User: The target is the ribosomal protein S18 acetylase RimI-like enzyme from Massilia.

Target sequence: MPISLRPMLPTDLEAALRIQAACYPAAMQEPAAVVASRIAAAHGTCLVGLHEGVVCGYLFTYQSRLGLVTDLNAPFAVSDQPDTLYLHDLAIEACALGRGMGRALVDDALRRAHTLGLAHAALVSVQDSERFWHALGWRAASTQCAGLQTYPPGALYMVRTPA

Starting binder sequence: SRERLRELVEELKELINEYGFTENELEFLKEYLTEEVKARGGGEEAEIEVLEEAIKVIKEAKKEGAPPQEALARLIEKGYELSKALREEEQ

The two are predicted to dock like this:
């Protein structure tokens, strides 16, 4: 009930940085300039989740092609001929955990991917999140993209169909 | 002043045309300007301030040869830094 979703706005940078700081160790945090460039590049496919009117979660996505992975700290390279919605970063503050916000954000992103006519959704699972994504229908797949190597050991490229 | 606002809108339009913003980049800029004005309480004074700042950032990025997307990223970061500074000043 107190959870709502909306497209990410340019002015959500402050909330995104706050959530990132709450969710990730410093070594995995991307600087303000990088996050700003991601918002600018991926306008229209990024989402935020609100709890009691406060932004408490985000989902960064961009339109890409199957097999491509964004390096950690790199700006998004949005494809001119996309076939894949790439889910780059899902983060939810502790105050909003256990309320279904993560699933709601992912479901909304998949609906948008379907509406956009994209054939795939893809992500890199980190921090032992494979079971979470598997439960939501993602399955491991191979990629030759060097970007996967910028992530901690154990990172896994995962794919599913939208909708 | 209404005339100042009109001058800034025309200046921004010319700048955007020269810079070659895509349709998506223009839509993004419109959303940024709208939300930034709202964040400052709205009104003509807020509109003038937001436009002056945006034109300055965009001109600097263009002069440096940066693509329009980089100019937009700088606007987002500038708005964040200003909002942060204002909160720190208040408490």
């Amino acid at each position: 009930m107190p959870i709502s979703l909306r497209p990410m706005l340019p002015t959500d940078l402050e909330a995104a940085l706050r959530i990132q700081a709450a969710c990730y160790p410093a070594a995995m945090q991307e600087p303000a300039a990088v996050v700003a460039s991601r918002i600018a590049a991926a306008h229209g496919t990024c989402l935020v989740g609100l709890h009691e009117g406060v932004v408490c979660g985000y989902l960064f996505t961009y339109q890409s092609r199957l097999g491509l992975v964004t390096d950690l700290n790199a700006p998004f390279a949005v494809s001119d001929q996309p076939d894949t919605l790439y889910l780059h970063d899902l983060a939810i503050e502790a105050c909003a955990l256990g309320r279904g916000m993560g699933r709601a954000l992912v479901d909304d992103a998949l609906r948008r991917a379907h509406t956009l006519g994209l054939a795939h959704a893809a992500l890199v699972s980190v921090q032992d999140s494979e079971r979470f994504w598997h439960a939501l229908g993602w399955r491991a797949a191979s990629t030759q993209c060097a970007g996967l190597q910028t992530y901690p050991p154990g990172a896994l490229y995962m794919v599913r169909t939208p909708a | 002043s209404r005339e100042r606002l009109r001058e800034l809108v025309e200046e921004l339009k010319e700048l955007i045309n020269e810079y070659g913003f895509t349709e998506n980049e223009l839509e993004f800029l419109k959303e940024y300007l709208t939300e930034e004005v709202k964040a400052r309480g709205g009104g003509e004074e807020a509109e003038i301030e937001v436009l002056e700042e945006a034109i300055k950032v965009i001109k600097e990025a263009k002069k440096e040869g940066a693509p329009p997307q980089e100019a937009l990223a700088r606007l987002i970061e500038k708005g964040y830094e200003l909002s942060k500074a204002l909160r720190e000043e208040e408490q």

Advisor: All structures and binding outcomes here are computed predictions, not assay results.

User: The first trial is I76A, in binder helix 4. Is this variant predicted to retain less affinity than the starting design?

Advisor: The starting design has no reliable placement on the target, so Ile76 has no assignable partners. Yes, the variant is predicted to retain less. Its placement is also uncertain, so contacts cannot explain why.

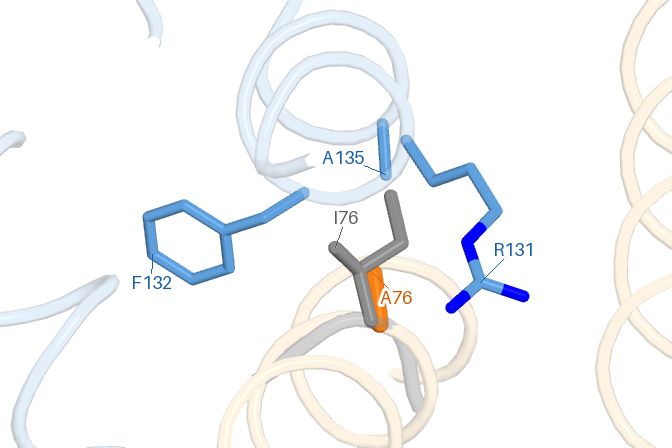
I76A, with the old binder overlaid on the new pose, shows the old side chain in gray, the new in orange, and target Arg131, Phe132 and Ala135 in blue. Each close-up shows one of several predicted models, with close polar atoms joined by dashes; the text counts only contacts that most of the models share.

User: True or false: Q69T, also in helix 4, would favor binding.

Advisor: Gln69 likewise has no defined partners. False; predicted binding is about the same. Thr69 grazes target Ala40 and His43, perhaps too lightly to matter, and is not adopted.

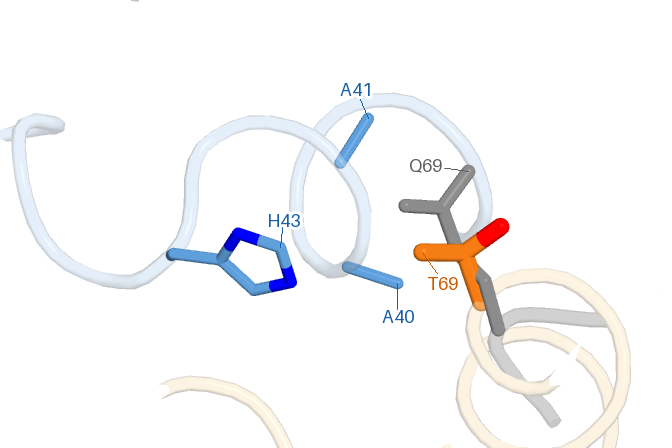
Q69T is shown with target Ala40, Ala41 and His43.

User: Does E77W, in the same helix, weaken the interaction?

Advisor: Glu77 has no dependable contacts. Yes, the modelled interaction weakens. The tryptophan variant finds no convincing position, leaving the cause open.

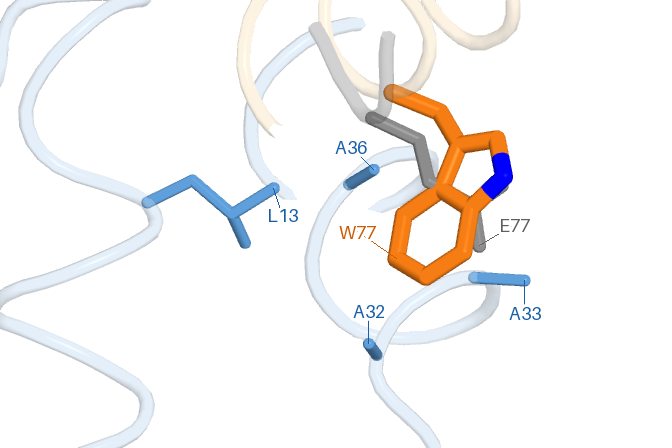
E77W is shown with target Leu13, Ala32, Ala33 and Ala36.

User: Does F28Q, in helix 2, weaken or strengthen binding?

Advisor: What Phe28 touches is unclear. Predicted binding weakens. A polar amide replaces an aromatic ring, but there is no trustworthy complex to interpret.

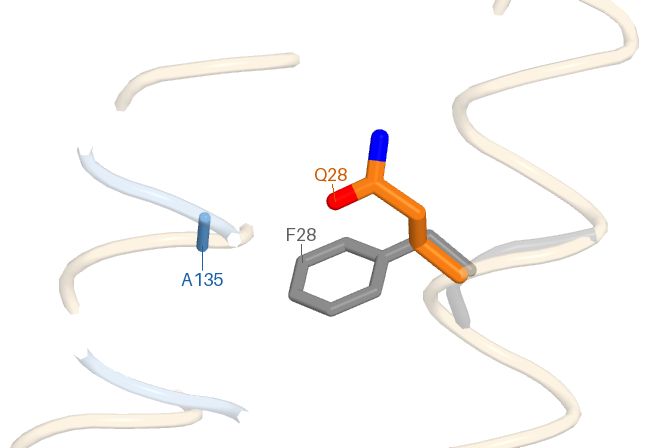
F28Q appears with target Ala135, the old binder overlaid on the new pose.

User: Does F28Q+I76K retain less affinity than the working design?

Advisor: Neither original residue has established partners. Yes, it is expected to retain less. Two hydrophobic side chains are lost together, and with docking still uncertain, their shares cannot be separated.

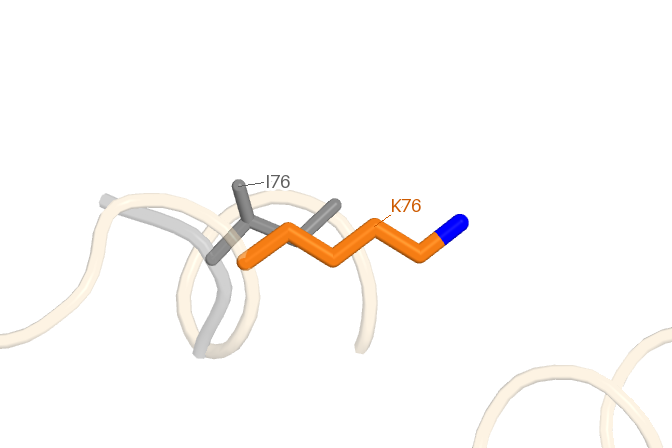
I76K appears with the old binder overlaid on the new pose and no target residue close enough to draw.

User: True or false: F28L+I76L, at those same positions, would favor binding.

Advisor: False; it is predicted to disfavor binding. Both positions stay hydrophobic, but the complex remains unresolved and offers no explanation.

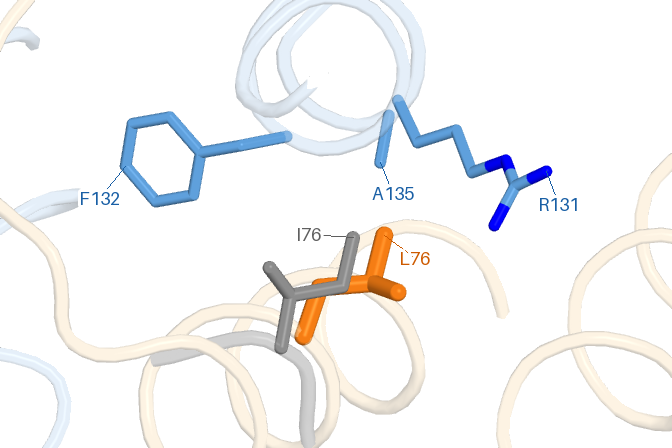
I76L appears with target Arg131, Phe132 and Ala135, the old binder overlaid on the new pose.

User: Does R87N, late in helix 4, weaken the interaction?

Advisor: Arg87 has no identifiable partner in the starting design. Yes, the computed interaction weakens. Losing a positive charge might matter, but the variant's placement is too doubtful to tell.

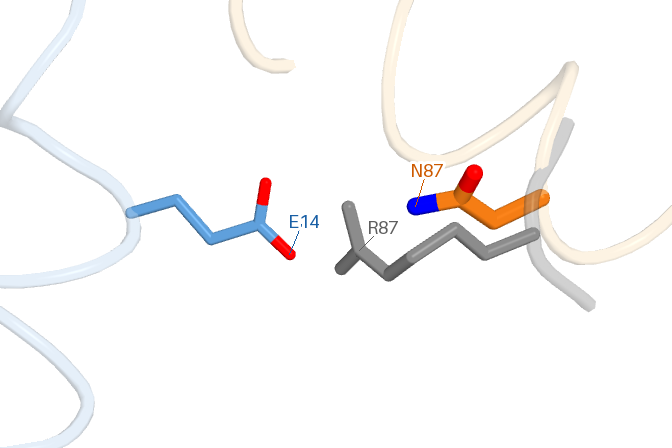
R87N is shown with target Glu14.

User: Does F28G weaken or strengthen binding?

Advisor: Phe28's contacts remain undefined. Predicted binding weakens, again without a settled pose. Glycine removes the side chain and tends to destabilize helices, and either could contribute.

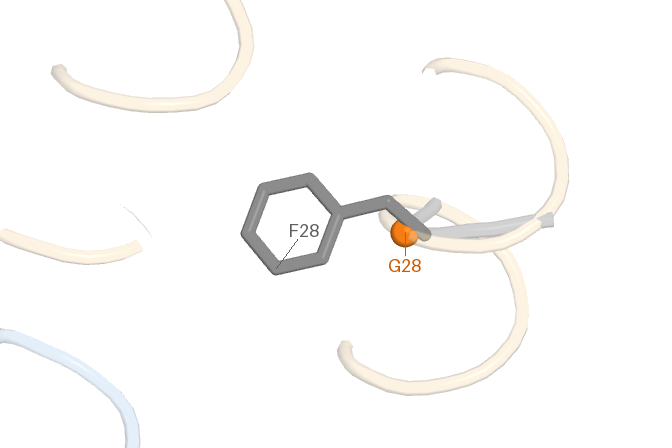
F28G appears with the old binder overlaid on the new pose and no target residue within drawing range.

User: Does E35D, in helix 2, retain less affinity than the working design?

Advisor: Glu35 cannot be matched to any target residue. Yes, the variant is predicted to retain less. Aspartate keeps the charge with shorter reach, but no reliable contacts account for the loss.

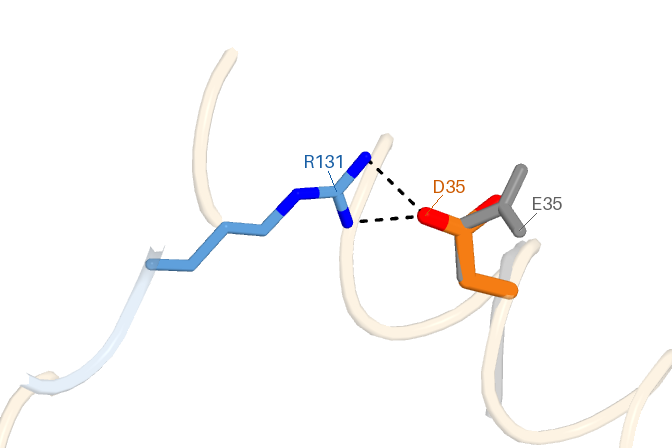
E35D appears with target Arg131, the old binder overlaid on the new pose.

User: True or false: E77L would favor binding.

Advisor: Glu77, as before, lacks clear partners. True; predicted binding improves greatly, and this becomes the working design. Leu77 rests against Ala32 and Ala33 on a target helix. Their small nonpolar side chains probably suit leucine better than charged glutamate. Since tryptophan fares poorly here, size or shape seems to matter too.

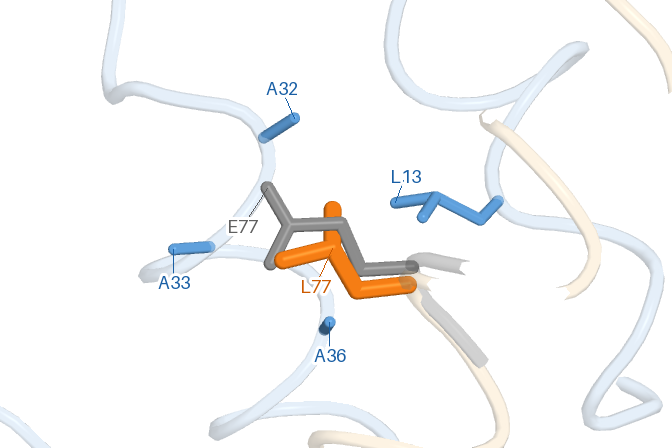
E77L is shown with target Leu13, Ala32, Ala33 and Ala36.

User: Does I76E weaken the interaction?

Advisor: Ile76 now nestles among target Pro10, Leu13, Ala36, Ile39 and Ala40. Yes, the predicted interaction weakens sharply. The binder loses its defined placement, probably because burying a carboxylate in this hydrophobic patch is costly.

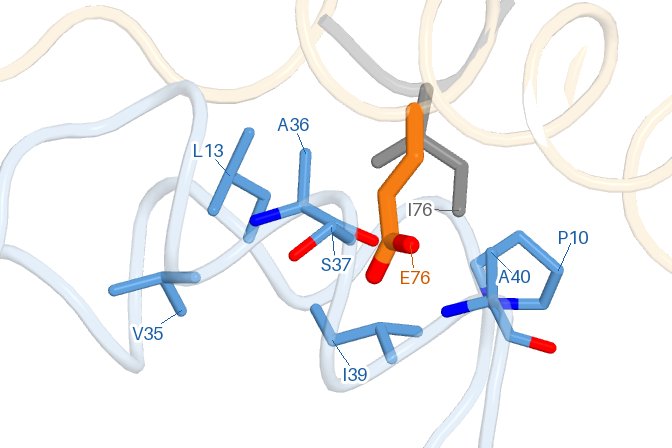
I76E, overlaid on the earlier design's pose, appears with target residues including Pro10, Leu13, Ala36, Ile39 and Ala40.

User: Does N24E, in helix 2, weaken or strengthen binding?

Advisor: Asn24 just brushes His43 in a target loop. Neither; predicted binding is steady, and Asn24 stays. Glu24 makes no consistent target contact, suggesting that the original touch contributes little in this design.

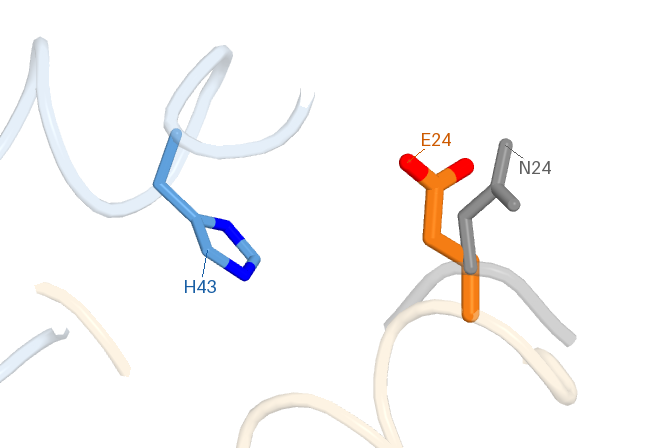
N24E is shown with target His43.

User: Does A39R+Q69T retain less affinity than the working design?

Advisor: Binder Ala39, in helix 2, has no persistent target contact, while Gln69 lies against target Ala40 and Ala41. No, the variant is predicted to hold more, and both substitutions are kept. Arg39 lightly touches target Thr11 and Glu14, and Thr69 only skims Ala40. Attraction between Arg39 and Glu14 may help, but neither substitution is tried alone in this background, so the credit goes to the pair.

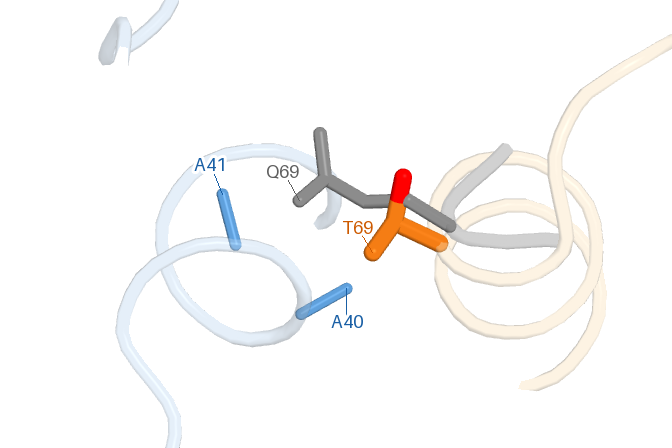
Q69T is shown with target Ala40 and Ala41.

User: True or false: E36A, in helix 2, would favor binding.

Advisor: Glu36 makes glancing contact with target Thr11. False; modelled binding is essentially unaffected, so Glu36 remains. The new alanine also grazes Thr11. Binder Arg39 now leans on Thr11 and hydrogen-bonds to its backbone, while binder Tyr80 loses its packing against target Ala32. These shifts may cancel out.

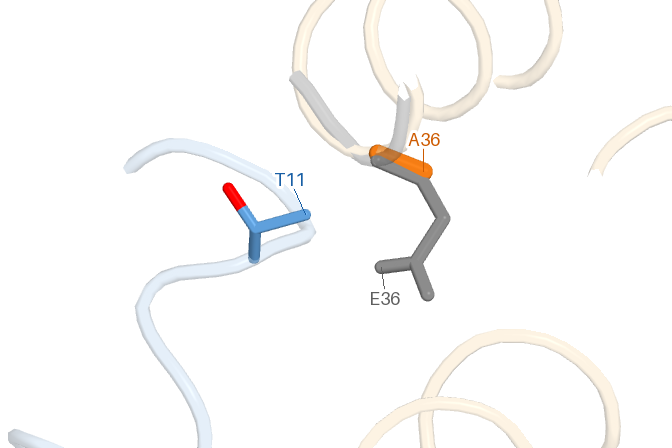
E36A is shown with target Thr11.

User: Does F28G weaken the interaction in the current working design?

Advisor: Here Phe28 sits against target Pro10, Ile39, Ala40 and His43. Yes, it weakens the predicted interaction. Gly28 scarcely reaches Pro10 and His43. Binder Leu72 gains contact with Ala40, apparently too little to offset the missing side chain or a more flexible helix.

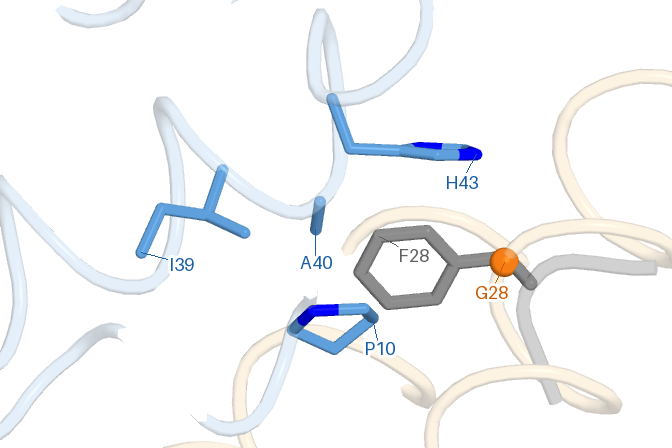
F28G is shown with target Pro10, Ile39, Ala40 and His43.

User: Does F28L, replacing that same ring, weaken or strengthen binding?

Advisor: It strengthens predicted binding and joins the working design. Leu28 keeps contact with target Pro10, Ala40 and His43, though not Ile39. A smaller hydrophobic side chain may let helix 2 sit more comfortably. The earlier loss with F28L+I76L could reflect the second substitution or the different background.

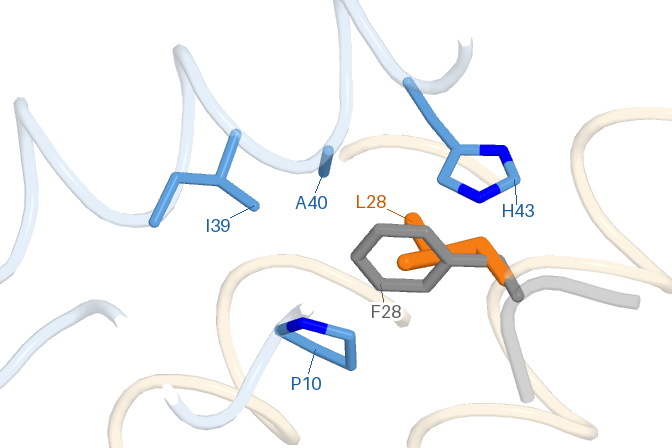
F28L is shown with target Pro10, Ile39, Ala40 and His43.

User: Which design is best overall?

Advisor: The one carrying F28L+A39R+Q69T+E77L, which has a confidently modelled interface and is predicted to bind far better than the start.

Its sequence is: SRERLRELVEELKELINEYGFTENELELLKEYLTEEVKRRGGGEEAEIEVLEEAIKVIKEAKKEGAPPTEALARLILKGYELSKALREEEQ

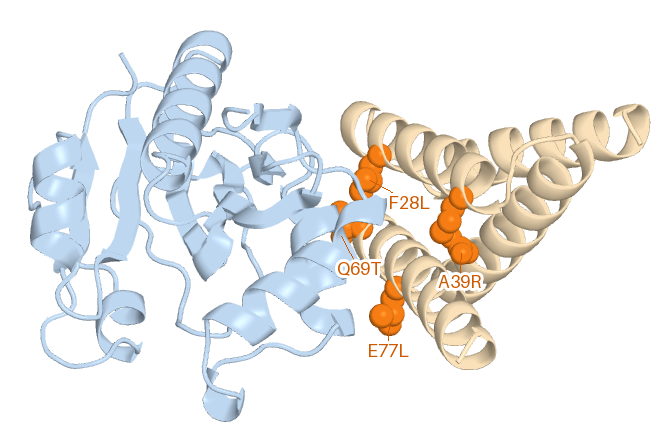
The final complex shows the target in pale blue and the binder in pale orange, with side chains that differ from the start as orange spheres.

User: What does this target want from a binder?

Advisor: The predictions favor medium-sized aliphatic side chains on helices 2 and 4, facing a largely nonpolar target surface. Binder Ile76 covers target Pro10, Leu13, Ala36, Ile39 and Ala40. Leu77, which brings the largest gain, meets Ala32 and Ala33, and Leu28 meets Pro10, Ala40 and His43.

Around them, binder Tyr80 lies across target Leu13, Glu14, Leu17 and Ala32, with binder Tyr32 against Pro10, Ala73 against Ser37, and Glu35 against Leu9 and Thr11. Polar partners complete the modelled interface: binder Arg87 forms a salt bridge with target Glu14, and binder Asn24 and Glu31 hydrogen-bond to His43. The importance of these surrounding contacts is less certain, since several are never varied and N24E is neutral in an earlier design.

The predictions disfavor glutamate at binder positions 76 and 77, and glycine at 28. With less structural support, they also argue against alanine at 76, bulky tryptophan at 77, glutamine at 28, aspartate at 35 and asparagine at 87.